Single-residue edits to a minibinder against a SnoaL-like domain-containing protein

Target sequence: MSLPASLPGLTTREAITDCVYRCVNAFDTNDLSLLNTSITEDGVLDLNGKIMRGRSAIQAECFDVVAKLDTTHFVTNVRVNIIDHEAPEPSKAAISATTLAQHYRSGQGTKPDATRYLTGAHYYIDAVRDEKDGLWKAKYWKLKVVWTEGDMGVITGN

Starting minibinder sequence: GLTRNEAEERYLELFMRLSDGEITEEEFEELAYELVSEYLGDGASDEEIEAEIEELDRAVSALF

The target was a SnoaL-like domain-containing protein from leotiomyceta, possibly one domain of a longer chain. The site included a largely hydrophobic pocket lined by target Val24, Phe27, Leu45, Leu47, Cys62, His73, Trp141 and Leu143. Other parts of the site were the stretch from Asn48 to Met52, the strand carrying Lys142 to Val145, and the segment from Asp151 to Asn158. The 64-residue binder met this surface with its first helix, third helix and C-terminal tail.

All structures and effects described here were computed, and none was confirmed by experiment. Each variant carried one edit to the binder and was compared with the reference, the best design up to that point.

Ala62Asn, in the binder's third helix, was predicted to diminish binding. The alanine had rested against target Val65. The asparagine kept that contact, reached target Cys62 and hydrogen-bonded to the backbone of target Glu61, while binder Phe15 picked up target Asn48. The added contacts brought no benefit, possibly because a larger, polar amide was poorly suited to a spot beside valine.

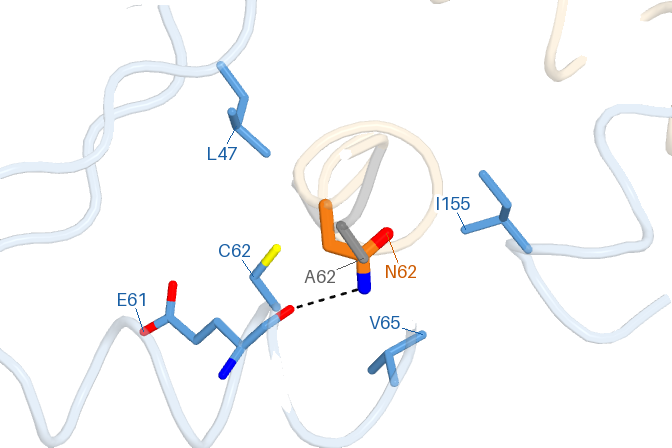
Ala62Asn near target Glu61, Cys62 and Val65, with the old side chain in gray, the new one in orange and target residues in blue. Here and below, any dashes link polar atoms that lie close in one sampled model; some don't hold up in repeat predictions, and the text doesn't count them.

Phe64Val, at the binder's C-terminus, sent computed binding sharply down. The phenyl ring had touched target Val24, Phe27, Leu45, Leu47, Cys62, His73, Trp141 and Leu143, and the residue's backbone had hydrogen-bonded to target His73 and His103. Valine reached only Phe27, Cys62 and Val66 and lost the bond to His73. Binder Glu8 gained a contact with target Met152, but the short valine probably left much of the pocket empty.

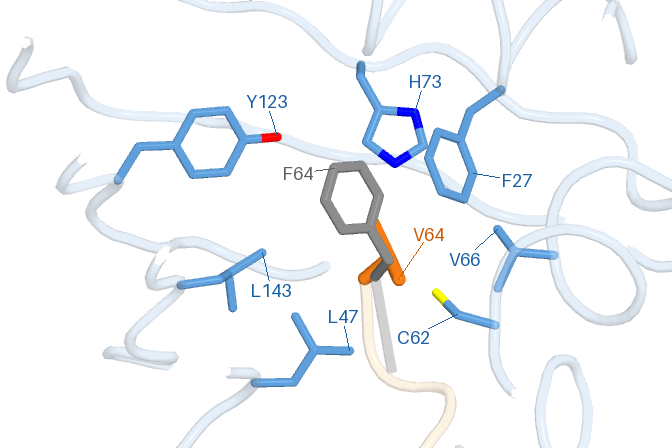
Phe64Val among target Phe27, Leu47, Cys62, Val66, His73 and Leu143.

Glu8Asp, in the first helix, was predicted to be harmless, leaving binding about the same. Glutamate had hydrogen-bonded to target Thr156 and Asn158. The shorter aspartate gave up both bonds, lay against target Met152 and came close to the like charge of target Asp151. Binder Asn5 meanwhile traded its bond to Asp151 for bonds to the backbone of target Gly150 and Met152. The gains may have offset the losses, or the original bonds may have contributed little.

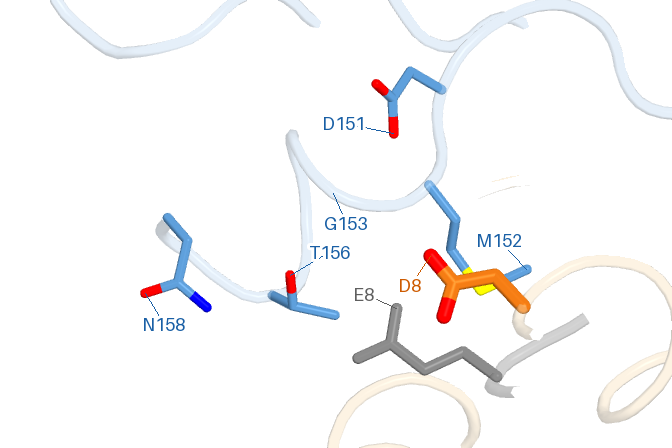
Glu8Asp with target Asp151, Met152, Thr156 and Asn158.

With Asn5His, also in the first helix, computed binding went down. Asparagine had formed a hydrogen bond to target Asp151, and histidine both retained it and leaned against that residue. No contact was lost, so the contacts did not explain the decline.

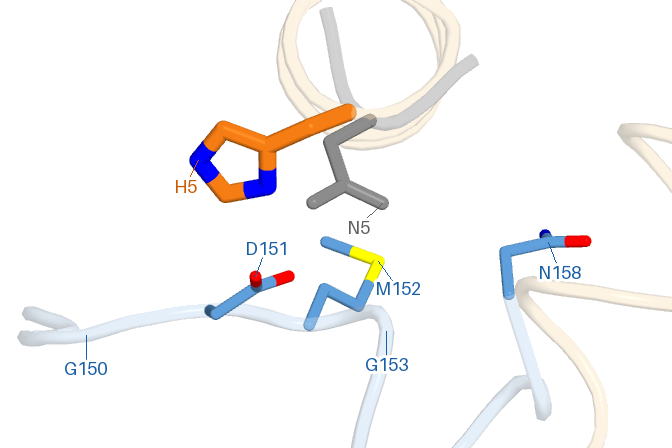
Asn5His beside target Gly150, Asp151 and Met152.

Ala59Ser, in the third helix, was predicted to be harmful. Both side chains touched target Thr156, and the serine hydroxyl found no hydrogen-bond partner on the target. Placing a polar group there without a partner may have been costly, as may serine's weaker tendency to form a helix.

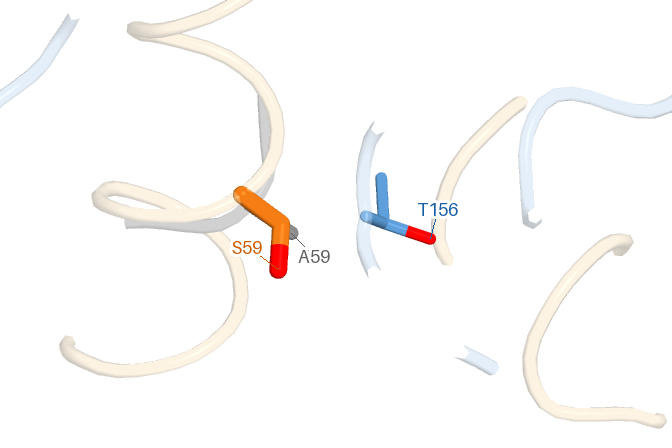
Ala59Ser facing target Thr156.

Ser19Tyr, in the first helix, lowered computed binding. Serine had only grazed target Asn48 and Gly49. Tyrosine settled against both, and also met target Lys142 and hydrogen-bonded to it, but binder Leu12 lost its contact with target Met152. The bulky ring may have shifted the helix, improving the fit locally at a cost farther along.

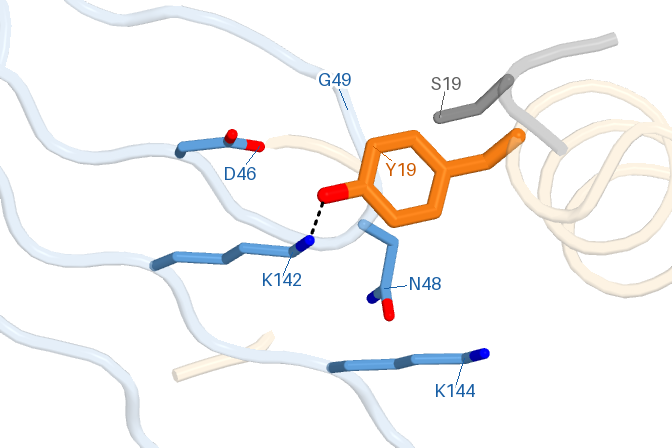
Ser19Tyr near target Asn48, Gly49 and Lys142.

Phe15Tyr, in the first helix, was predicted to boost binding. Like the phenylalanine, the tyrosine lay over target Gly49 and Lys50, and binder Leu12 gained a contact with target Asn48. A ring can lie close against glycine and along the aliphatic part of lysine, and the added hydroxyl may have suited this fairly polar surface, although it made no hydrogen bond to the target. This variant became the reference.

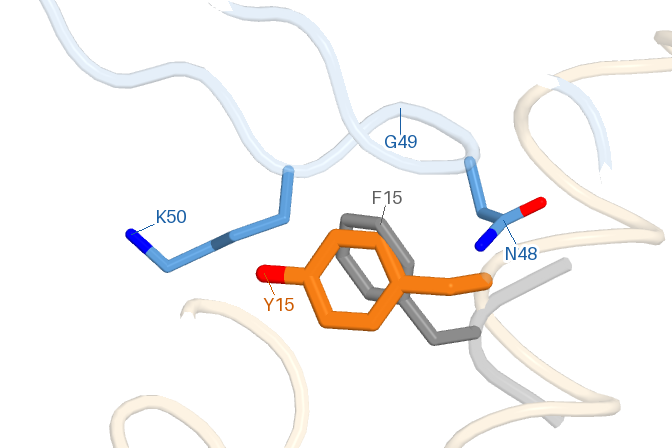
Phe15Tyr with target Asn48, Gly49 and Lys50.

Ala62Asn, now made alongside Tyr15, was predicted to diminish binding greatly. The asparagine again added target Cys62 to the alanine's contact with Val65, but this time formed no bond to target Glu61. Binder Val60 also came away from target Lys50, suggesting that the larger side chain displaced the end of the third helix.

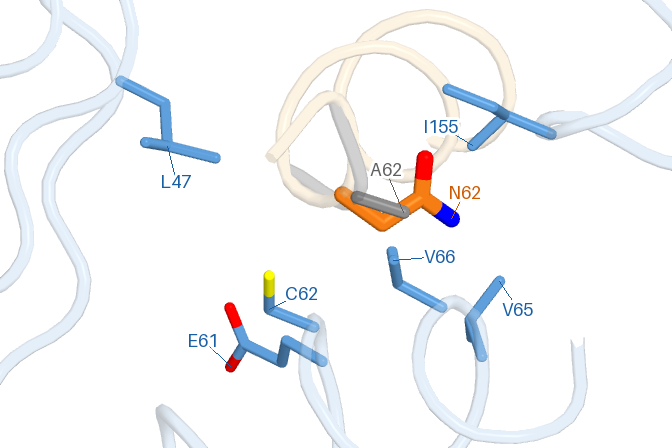
Ala62Asn in the Tyr15 design, near target Glu61, Cys62, Val65 and Val66.

Computed binding went up with Met16Leu, in the first helix. Methionine had touched target Asn48, and leucine kept that contact while also reaching target Val145. The branched, less flexible side chain plausibly made a snugger hydrophobic fit against the valine. The edit was carried forward, giving a reference with both Tyr15 and Leu16.

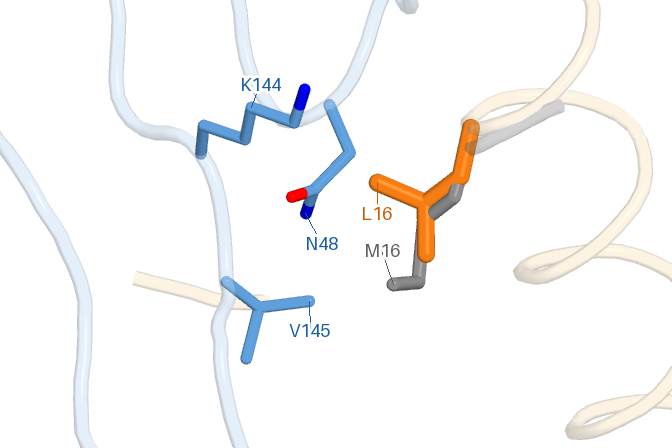
Met16Leu with target Asn48, Lys144 and Val145.

Ser61Pro, in the third helix, was predicted to be very harmful. Serine had sat against target Lys50 and Met52, whereas proline kept only Lys50. Binder Val60 also lost target Lys50, and binder Leu12 lost target Asn48. Proline lacks the backbone amide hydrogen that a helix needs and restricts the chain's geometry, so it probably distorted the turn leading into the tail.

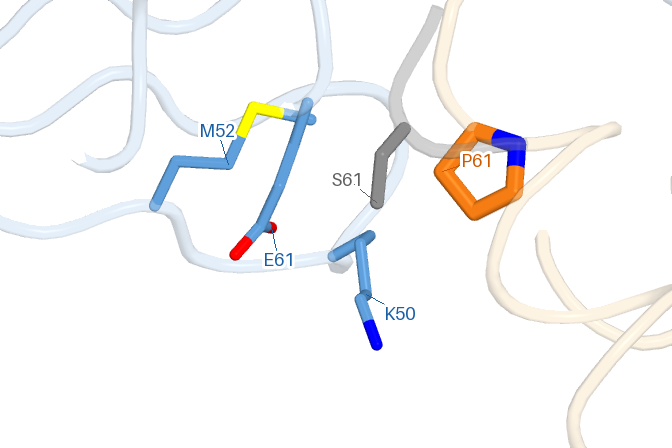
Ser61Pro near target Lys50, Met52 and Glu61.

Phe64Leu produced a large fall in computed binding. Of the pocket residues touched by the phenyl ring, leucine kept only target Phe27 and Leu47. The backbone bond to target His73 survived, but the one to His103 did not, and binder Val60 lost target Lys50. Taken with the valine variant, this suggested that hydrophobicity alone was insufficient and that the pocket favored the size and flat shape of an aromatic ring.

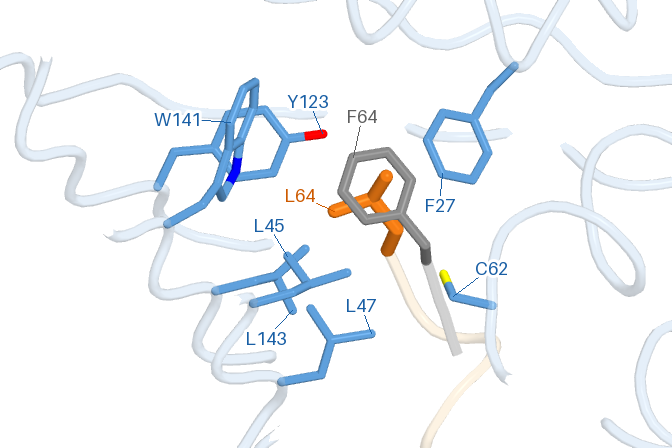
Phe64Leu among target Phe27, Leu45, Leu47, Trp141 and Leu143.

Ala62Asn, made on the reference carrying Tyr15 and Leu16, was predicted to diminish binding severely. As before, asparagine touched target Cys62 as well as Val65. Across the interface, binder Tyr15 gained target Asn48, but Leu12 lost it, Leu16 left target Val145, and Ser19 lost a hydrogen bond that it made to target Lys142 in this reference. The side effects differed among the Ala62Asn variants, but every decline was consistent with a position ill suited to a larger, polar group.

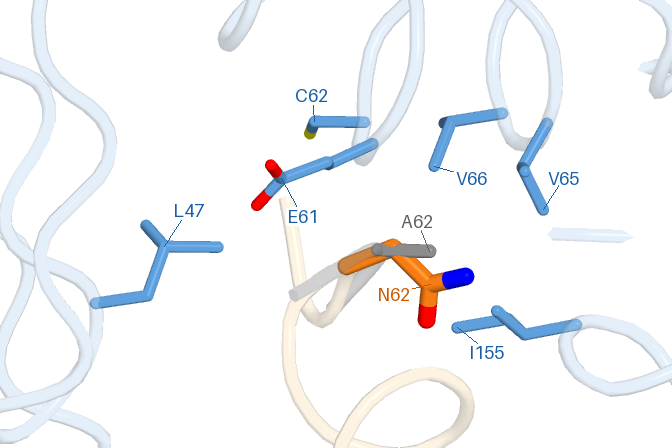
Ala62Asn in the Tyr15 and Leu16 design, near target Leu47, Cys62, Val65 and Ile155.

Glu8Asp, applied to the same reference, left computed binding essentially unchanged. Aspartate again exchanged the hydrogen bonds to target Thr156 and Asn158 for a contact with target Met152, and here binder Leu12 lost its own contact with Met152. Since binder Asn5 gained no new bonds this time, the simpler reading of both variants was that the glutamate's bonds were dispensable.

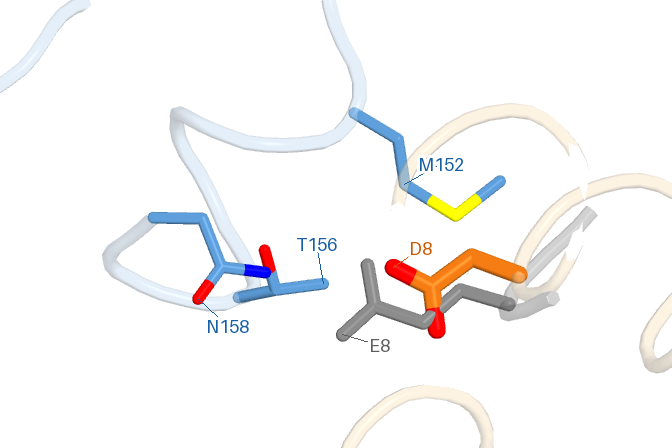
Glu8Asp in the Tyr15 and Leu16 design, with target Met152, Thr156 and Asn158.

Leu56Ile, in the third helix, was predicted to be strongly harmful. Neither residue made steady contact with the target, yet binder Asp57 and Val60 no longer rested against target Lys50, and binder Leu16 lost target Val145. The effect was therefore probably indirect. Isoleucine branches close to the backbone and fits helices less readily than leucine, which may have altered how the binder's helices sat together.

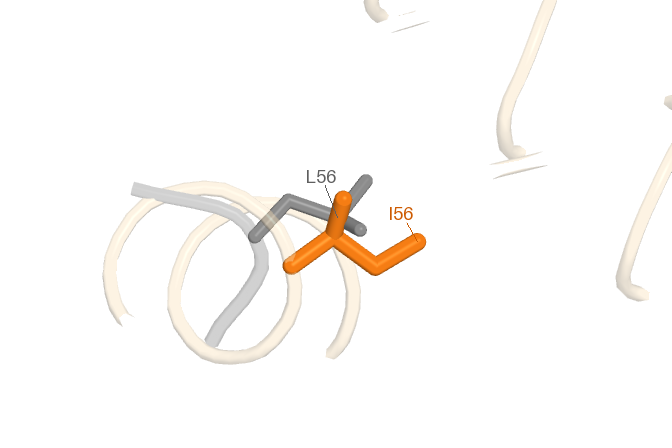
Leu56Ile, with no target residue close enough to be drawn.

Arg10Lys, in the first helix, was predicted to be harmless, with little change either way. Neither side chain engaged the target steadily, and no contacts changed elsewhere. This was consistent with a swap that preserved a long, positively charged side chain away from the interface.

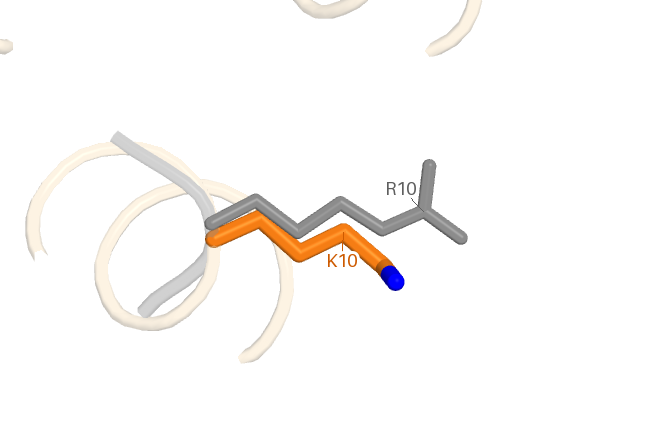
Arg10Lys, with no target residue near enough to be shown.

With Ala59Glu, computed binding went down. Glutamate touched target Thr156 as alanine had, without gaining a hydrogen bond or salt bridge. Because glutamate forms helices well, helix preference was unlikely to explain both this variant and Ala59Ser. A shared explanation was that this spot favored a small nonpolar group over an unpartnered polar one, although the contacts alone did not establish it.

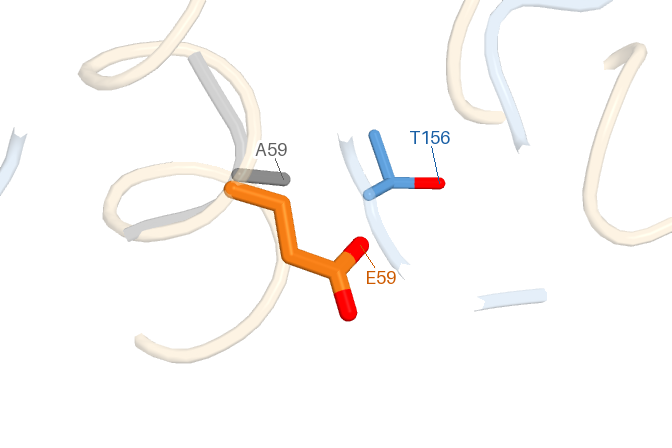
Ala59Glu facing target Thr156.

The best design overall carried Phe15Tyr and Met16Leu. It was predicted to bind far better than the starting design, and its interface was modelled with confidence.

Final minibinder sequence: GLTRNEAEERYLELYLRLSDGEITEEEFEELAYELVSEYLGDGASDEEIEAEIEELDRAVSALF

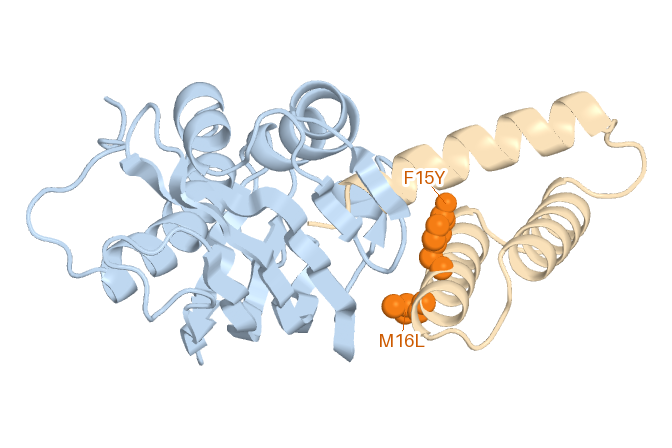
The final complex, with the target in pale blue, the binder in pale orange and the side chains that differ from the start, Tyr15 and Leu16, as orange spheres.

The predictions favored a binder that filled the target's hydrophobic pocket with phenylalanine at position 64, its backbone hydrogen-bonded to target His73 and His103. Smaller aliphatic residues were poor substitutes. On the first helix, they favored tyrosine at position 15 over target Gly49 and Lys50, and leucine at position 16 against target Asn48 and Val145. Serine was preferred to tyrosine at position 19, and asparagine to histidine at position 5. The final model also had salt bridges from binder Asp20 to target Lys144 and from binder Asp57 to target Lys50, with binder Leu63 against target Met152 and Ile155, though these binder positions were never edited.

Along the third helix, the predictions favored alanine at positions 59 and 62, facing target Thr156 and Val65, and leucine at position 56, even without steady target contact. They argued against larger, polar replacements for either alanine, proline at position 61 and isoleucine at position 56. Position 8 accepted either acidic residue, and position 10 either arginine or lysine. Extra hydrogen bonds were not in themselves rewarded, and the favored edits were modest changes that preserved the existing interface while adding side-chain contacts near target Asn48 and Val145.